Designing a nanobody against a bacterial DUF2846 domain-containing protein

The target is a bacterial DUF2846 domain-containing protein: MLKTLCKTAAVLSVALLYGCASSPSMEKMQTEVAQYSLPKAPVADKGLVYVVRPSNAGMMVRFNVFLDDKEANSEMGYNRGNQYIYFFVTPGQHVISSKAENWADTTVTVKAGEVVYLKQEVEVGVVMARNSLKVLNDVEGRYLVKDASLGTIAKESK

The starting nanobody, numbered sequentially rather than by an antibody scheme, is: ELQLVESGGGLVQAGGSLTVSCAASGFTISSYFVHWSRQAPGKERELVATIDPSGSTNYADTVKGRFTISRDNAKNTLYLQMNSLKPEDTAMYYCARLGDDDAGRLYWGQGTQVTVSG

Predicted structure:
């Protein structure tokens, strides 16, 4: 709703465009995900990683996701705009890498039975798209996954 | 063919205002991530302002509050309104579109020169 109002109201207004796009409140997100079940449920003896790429910005661009190293065999899948993927990991520390013009790397520590969520975002590069990767809290993660569609999973575990 | 043609650059005094335009052809501007970037002599090209298909905008810190990105979907044209111009804003201004291929290759216009004297 708020995004729609910004689109319609802000075409030539200078100051109003700055504040129109906003995220929902934590309280609203908590309400919307209270009864939401993840498309892939966690299991007791493994960690579960979701990587979500919200927004239609750069819709056809894909960012490939790698687990622990950047070798071809370590590619877990990729997301286009407004997509998510998931994969299981052994409990412990892992490096998640997202490939674009740059590599975006994030280290996570995942407990058995735990779900961790990472957000991919499009950034401007010189020749092609760049990306960034950040850890989300559980509520934000569930909210964004609920709003997205399944990307391309190459492997559900390594 | 896909084209981005910038216009409206020129010489302006510090404190003045200028609007640059980017006429797009070969694609629908509202369906893509589009942006203005600039390159000053001897410097790397830097992002100035972006607008995505949803209408969400972002600005470089150096231009926030002074510059406004907008589009006219009926004219298929992207705009950058620049107010309170400073000599540091002197640069070649480019519009660009994020590609719709897997890599997201950028398509650039030829650029329009903005020179702020003062």
């Amino acid at each position: 709703m708020l995004k729609t109002l910004c689109k319609t109201a802000a075409v030539l207004s200078v100051a109003l465009l700055y504040g129109c796009a906003s995220s929902p409140s934590m309280e609203k997100m908590q309400t919307e995900v209270a009864q939401y079940s993840l498309p892939k449920a966690p299991v007791a003896d493994k960690g579960l990683v979701y990587v979500v790429r919200p927004s239609n910005a750069g819709m056809m661009v894909r960012f490939n996701v790698f687990l622990d190293d950047k070798e071809a065999n370590s590619e877990m899948g990729y997301n286009r705009g407004n997509q998510y993927i998931y994969f299981f990991v052994t409990p412990g520390q892992h490096v998640i890498s997202s490939k674009a013009e740059n590599w975006a790397d994030t280290t996570v520590t995942v407990k058995a039975g735990e779900v961790v969520y990472l957000k991919q975002e499009v950034e401007v590069g010189v020749v092609m798209a760049r990306n960034s990767l950040k850890v989300l809290n559980d509520v934000e993660g569930r909210y964004l996954v609920k709003d997205a569609s399944l990307g391309t999973i190459a492997k559900e575990s390594k | 063919e896909l084209q981005l043609v910038e216009s409206g650059g020129g010489l302006v005094q510090a404190g003045g205002s200028l609007t640059v335009s980017c006429a797009a052809s070969g694609f629908t501007i509202s369906s893509y991530f589009v942006h203005w970037s600039r390159q000053a002599p001897g410097k790397e090209r830097e992002l100035v302002a972006t607008i995505d298909p949803s209408g969400s905008t972002n600005y470089a810190d150096t231009v926030k509050g002074r510059f406004t990105i907008s589009r006219d979907n009926a004219k298929n044209t992207l705009y950058l309104q620049m107010n309170s111009l400073k000599p540091e804003d002197t640069a070649m201004y480019y519009c660009a579109r994020l590609g719709d291929d897997d890599a997201g290759r950028l398509y650039w216009g030829q650029g329009t020169q903005v020179t702020v004297s003062g």

All structures here are computed rather than measured, and each swap's effect is inferred from the predicted interface.

What happens when the starting nanobody, the first template, takes Thr57Val + Arg105Gly? The result is a predicted loss. Thr57 in CDR2 has no consistent partner, and Arg105 in CDR3 only grazes the target's Val127 and Met128. The variant cannot be placed reliably on the target, which such sparse contacts do not explain. The template stays.

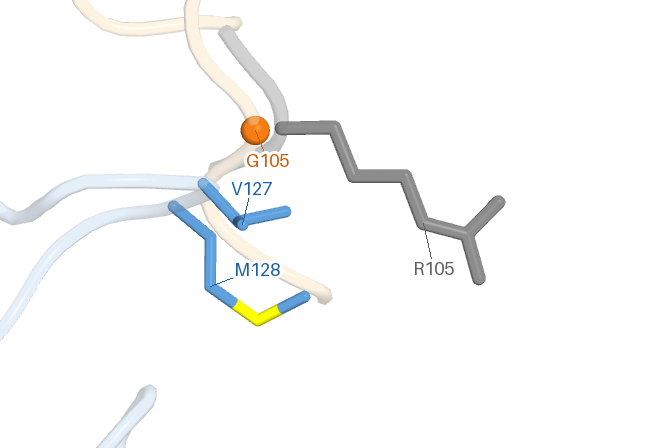
Arg105Gly near the target's Val127 and Met128, with the old side chain in gray, the new in orange and target residues in blue. Each close-up shows one of several predicted models, with close polar atoms joined by dashes; the text counts only contacts that most of the models share.

How does Asp102Val + Arg105Met fare? This CDR3 pair is expected to reduce affinity and is dropped. Asp102 forms salt bridges with the target's Arg62 and Arg80, and also packs against Arg62 and hydrogen-bonds to its backbone, while Arg105 is peripheral. The variant's binding mode is uncertain, but valine cannot pair with a positive charge, so the missing carboxylate is a reasonable suspect.

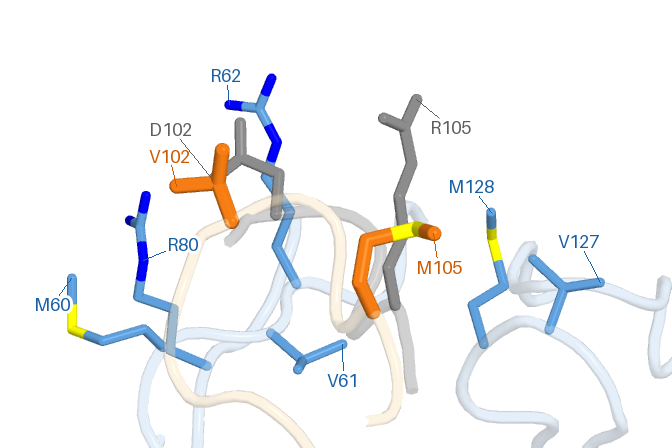
Asp102Val + Arg105Met, with the target's Arg62, Arg80, Val127 and Met128.

What about Tyr59Val + Leu106Trp? It gives a predicted loss, with no dependable model of the complex, so the template holds. Tyr59 in CDR2 only brushes the target's Leu17. Leu106 in CDR3 rests against the target's Val126 and Val127 and shares a backbone hydrogen bond with Val127. Tryptophan may be too bulky to lie along this loop, though its effect cannot be separated from that of Tyr59Val.

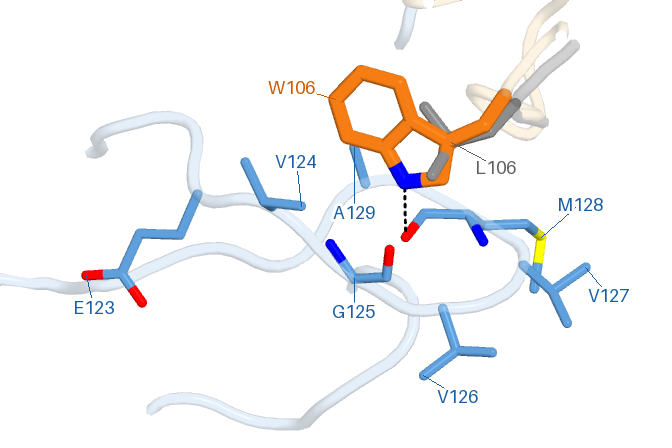
Leu106Trp beside the target's stretch from Glu123 to Ala129.

What does Ser54Asp + Gly104Phe do? The pair is expected to reduce affinity and is not kept. Ser54 in CDR2 makes no lasting contact, whereas Gly104 in CDR3 hydrogen-bonds backbone to backbone with the target's Ala129. The variant finds no convincing position. Glycine has no side chain and lets backbones approach closely, so a phenyl ring here might hold them apart.

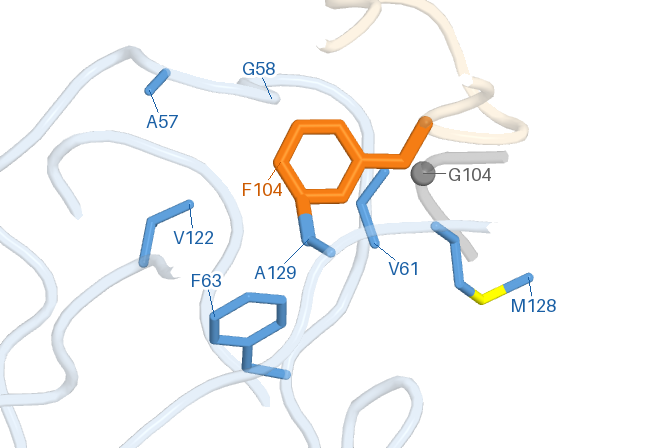
Gly104Phe among the target's Val61, Phe63, Val122, Met128 and Ala129.

Where does Phe33Leu + Leu106Ile lead? It leads to a predicted gain, and the variant becomes the template. In CDR1, Phe33 touches the target's Ala57 and Val124, while Leu33 touches only Ala57. Ile106 keeps leucine's packing on the target's Val126 and Val127 and its backbone bond, and adds contact with Met128. The nanobody's Pro53 also meets the target's Asn56. Isoleucine branches close to the backbone and favors an extended chain, which may suit pairing with this hydrophobic loop, but either swap could be responsible.

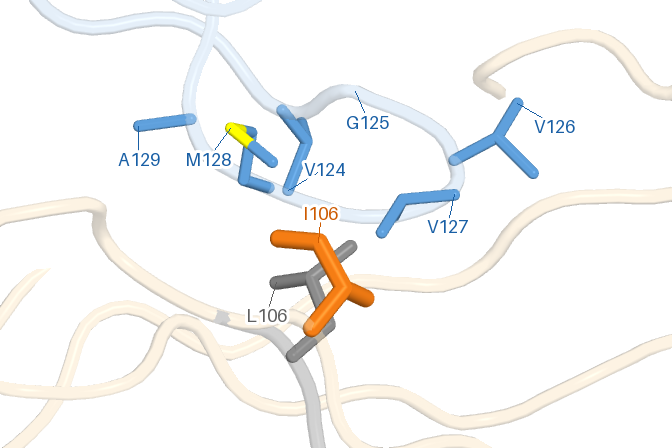
Leu106Ile with the target's Val126, Val127 and Met128.

What follows from Asp100Thr + Arg105Leu? A large predicted loss follows, and the template is unchanged. Asp100 in CDR3 lies against the target's Met60, while Arg105 still only skims the target's Val127 and Met128. The new complex is too uncertain to read. Position 100 is the more engaged, so trading its carboxylate for a branched, neutral side chain may be the costly part.

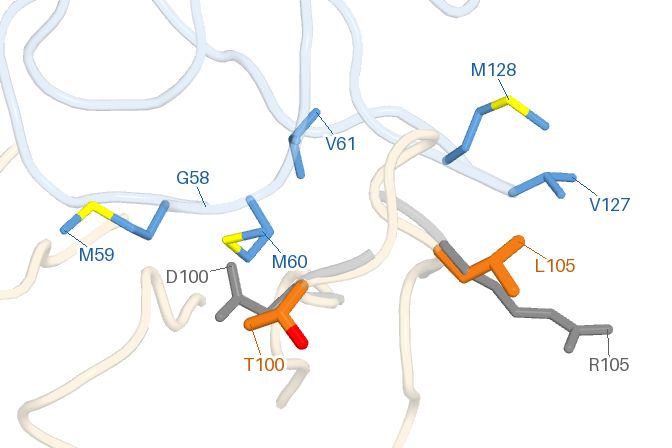
Asp100Thr + Arg105Leu, with the target's Gly58 to Val61, Val127 and Met128.

And Ala103Leu + Arg105Leu? This variant is expected to enhance affinity, and both CDR3 swaps carry forward. Like alanine, Leu103 packs against the target's Met128 and bonds to the backbone of its Ala129. Leu105 stays as marginal as the arginine. Packing is lost between the nanobody's Pro53 and the target's Asn56, and between the nanobody's Asp102 and the target's Arg62. With no new partners to explain the gain, one possibility is that Leu103 covers the nonpolar methionine more fully. Since Arg105Leu is tolerated here, Asp100Thr looks the likelier cause of the previous loss.

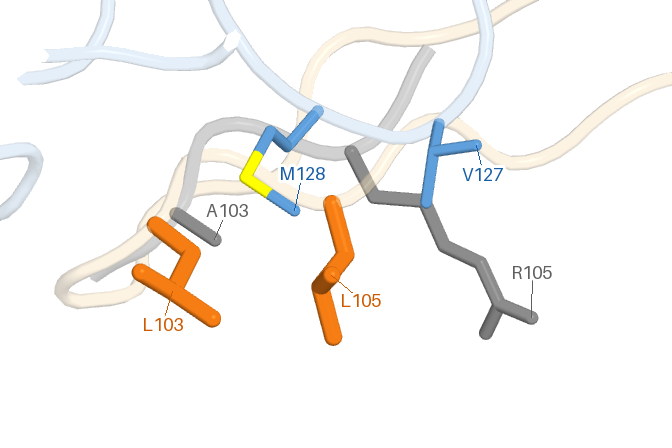
Ala103Leu + Arg105Leu beside the target's Val127 and Met128.

How does the design respond to Gly99Ile + Gly104Ala? The swaps are expected to reduce affinity sharply and are discarded. In CDR3, Gly99 lightly touches the target's Val61, and Gly104 makes the backbone bond to the target's Ala129. No reliable complex emerges. The loop may need glycine's small size or flexibility at one or both sites, which would fit the earlier loss involving Gly104Phe.

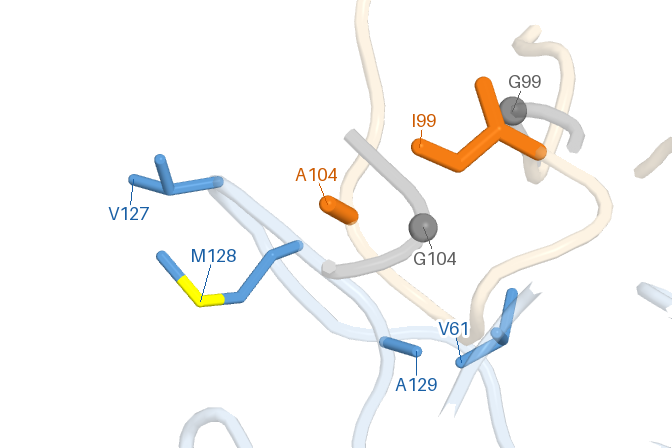
Gly99Ile + Gly104Ala laid onto the template's pose, with the target's Val61, Val127, Met128 and Ala129.

What comes of His35Tyr + Asp102Tyr? The predicted loss is large, the variant's placement is unresolved, and the template remains. His35 in CDR1 sits against Val124 on a target strand, where tyrosine would need more room. Tyr102 lacks the charge with which aspartate engages the target's Arg62 and Arg80. Crowding, lost charge pairing or both could be at work.

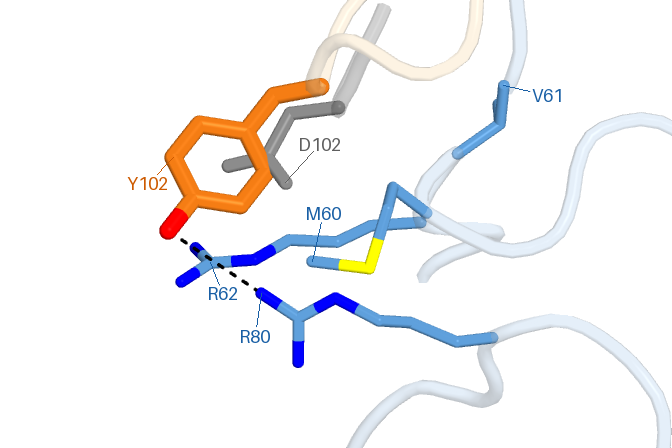
Asp102Tyr with the target's Met60, Val61, Arg62 and Arg80.

What is the effect of Ser56Thr + Asn58Arg? Predicted affinity is about the same, so the template is retained. Neither original CDR2 residue holds a steady contact, and Thr56 makes none either. Arg58 forms a salt bridge with the target's Glu121, and the nanobody shifts on the target. A new ion pair need not bring a net benefit, perhaps because charged groups must shed water to meet.

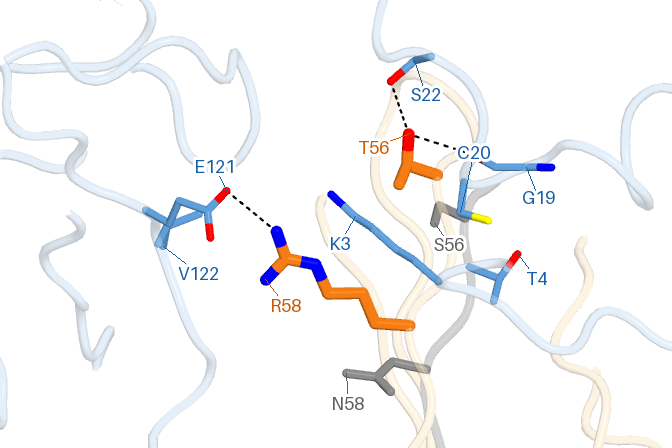
Ser56Thr + Asn58Arg, with target residues including Gly19, Cys20, Glu121 and Val122.

How about His35Val + Ile106Phe? This pair is expected to reduce affinity greatly and is set aside. It alters both the contact with the target's Val124 and the residue lying along the target's Val126 to Met128, leaving no trustworthy structure. Valine may be too short at position 35. Phenylalanine, like tryptophan earlier, may be the wrong shape at position 106, although neither ring is tested alone.

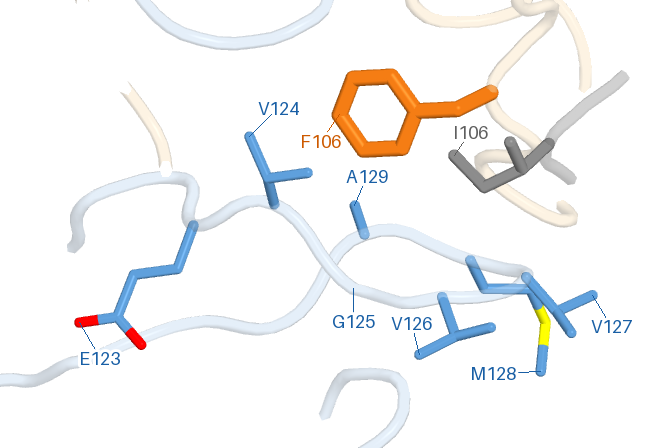
Ile106Phe beside the target's Glu123 to Ala129.

What happens with Leu33Phe + Thr57Ser? There is a predicted loss, and neither swap is adopted. The restored Phe33 touches the target's Ala57 just as leucine does, and Ser57 in CDR2 now grazes the target's Tyr18 and Gly19. The nanobody's Asp102 and Leu105 gain packing on the target's Arg62 and Met128 respectively, while its Asp100 loses packing on the target's Gly58. These contacts offer no clear explanation, though the outcome agrees with the earlier gain that included Leu33.

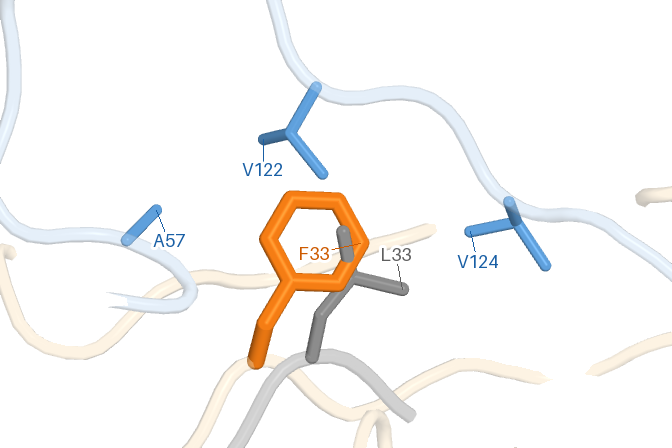
Leu33Phe with the target's Ala57, Val122 and Val124.

Where does Leu103Gly + Leu105Arg take the design? It is expected to reduce affinity, so both leucines stay. Gly103 keeps the backbone bond to the target's Ala129 but no longer packs on its Met128. Arg105 is as peripheral as leucine, and the nanobody's Asp102 regains packing on the target's Arg62. The uncovered methionine is the likeliest cause, consistent with the gain when position 103 grows from alanine to leucine, although position 105 changes in both comparisons.

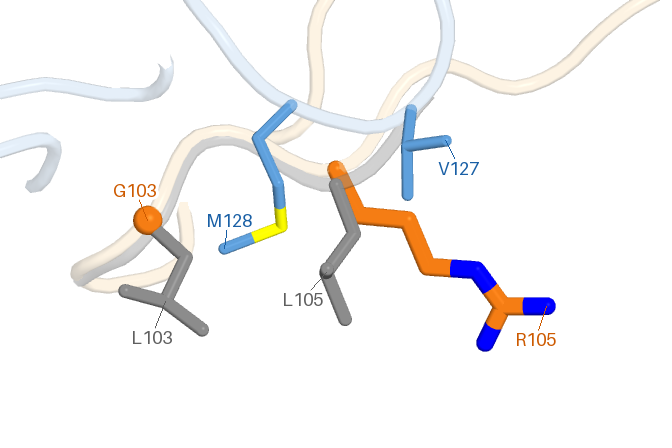
Leu103Gly + Leu105Arg beside the target's Val127 and Met128.

What does Ile29Phe + Asp100Glu bring? It brings a predicted gain and a new template. Position 29 in CDR1 has no stable target contact before or after. Asp100 packs on the target's Gly58 and Met60 and hydrogen-bonds to the backbone of Met59 and Met60. Glu100 keeps all this and also bonds to the backbone of Gly58. Elsewhere, the nanobody's Thr50 and Asp102 gain packing on the target's Val124 and Arg62 respectively, while its Pro53 loses packing on the target's Ala57. Glutamate's extra carbon may bring the carboxylate within better reach of the loop's backbone amides, though Phe29 could contribute indirectly.

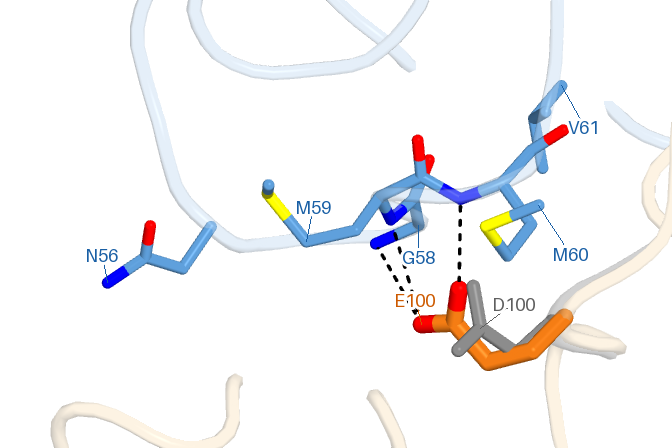
Asp100Glu with the target's Asn56, Gly58, Met59, Met60 and Val61.

How does Glu100Asp + Ile106Leu compare? Restoring these starting residues gives a large predicted loss, and the template stands. Asp100 lacks the hydrogen bond to the target's Gly58. Leu106 keeps isoleucine's contacts and extends to the target's Val124 and Gly125, and the nanobody's Leu33 and Pro53 gain packing on the target's Ala57. Wider contact evidently need not mean a better fit. Because Phe29 is still present, the result suggests that Glu100, Ile106 or both matter in their own right.

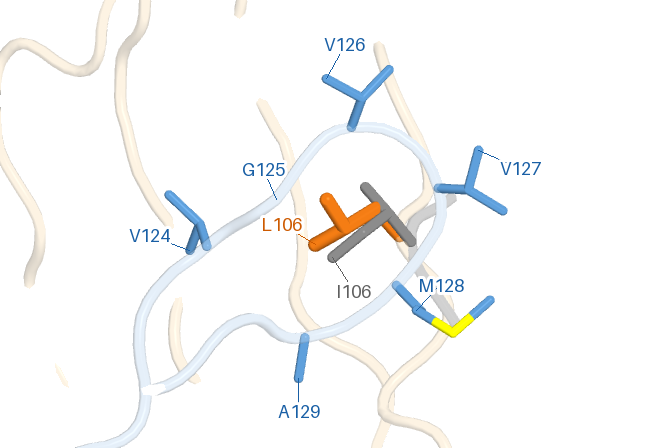
Ile106Leu along the target's Val124 to Ala129.

What results from Asp102Ala + Ile106Leu? The variant is expected to reduce affinity substantially and is not taken up. Ala102 retains the backbone bond and packing with the target's Arg62, but the salt bridges to Arg62 and Arg80 disappear. Leu106 again spreads from the target's Val124 to Met128, while the nanobody's Thr50 and Glu100 lose packing on the target's Val124 and Met60 respectively. Lost charge pairing fits every replacement of Asp102, but Ile106Leu also appears in the previous loss and may share the blame.

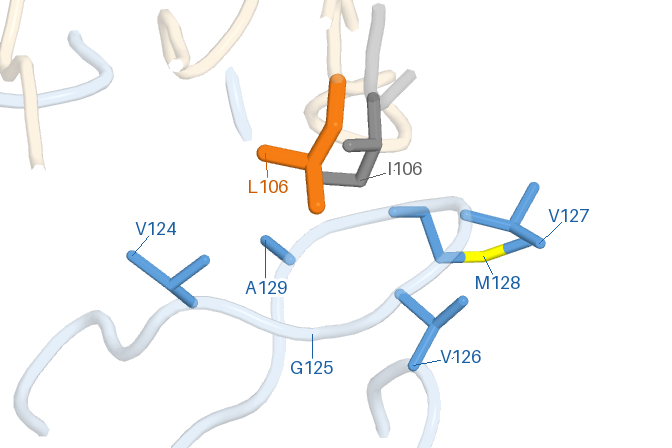
Ile106Leu with the target's Val124, Gly125, Val126, Val127, Met128 and Ala129.

The best design overall carries Ile29Phe + Phe33Leu + Asp100Glu + Ala103Leu + Arg105Leu + Leu106Ile, a large predicted gain over the start, and its interface is modelled with confidence.

Its sequence is: ELQLVESGGGLVQAGGSLTVSCAASGFTFSSYLVHWSRQAPGKERELVATIDPSGSTNYADTVKGRFTISRDNAKNTLYLQMNSLKPEDTAMYYCARLGEDDLGLIYWGQGTQVTVSG

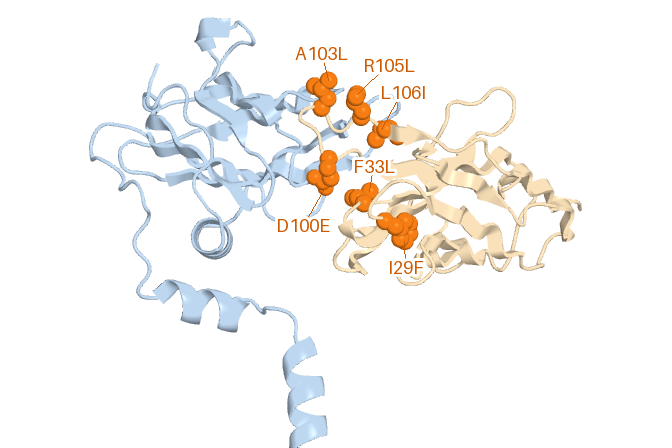
The final complex, with the target in pale blue, the nanobody in pale orange and side chains that differ from the start as orange spheres.

The predictions favor a binder whose CDR3 lies backbone to backbone with the target around Gly58 to Arg62 and Val126 to Ala129. The nanobody's Asp101 and Asp102 bond to the target's Val61 and Arg62, its Leu103 and Gly104 to the target's Ala129, and its Ile106 to the target's Val127. Around this core, the nanobody's His35, Leu47 and Thr50 pack against the target's Val124, and its framework Trp108 holds the target's Val126.

Because the swaps come in pairs, the side-chain preferences are inferences. The predictions favor glutamate at position 100 to reach the target's backbone, aspartate at 102 to meet its arginines, leucine at 103 to cover its Met128, and isoleucine at 106 along its valine-rich loop. They lean toward leucine over phenylalanine at 33, accept leucine at 105, and show no net benefit from the added CDR2 salt bridge. They argue against removing the acids at 100 and 102, adding side chains at Gly99 or Gly104, shrinking Leu103, replacing His35, or putting leucine or an aromatic ring at 106.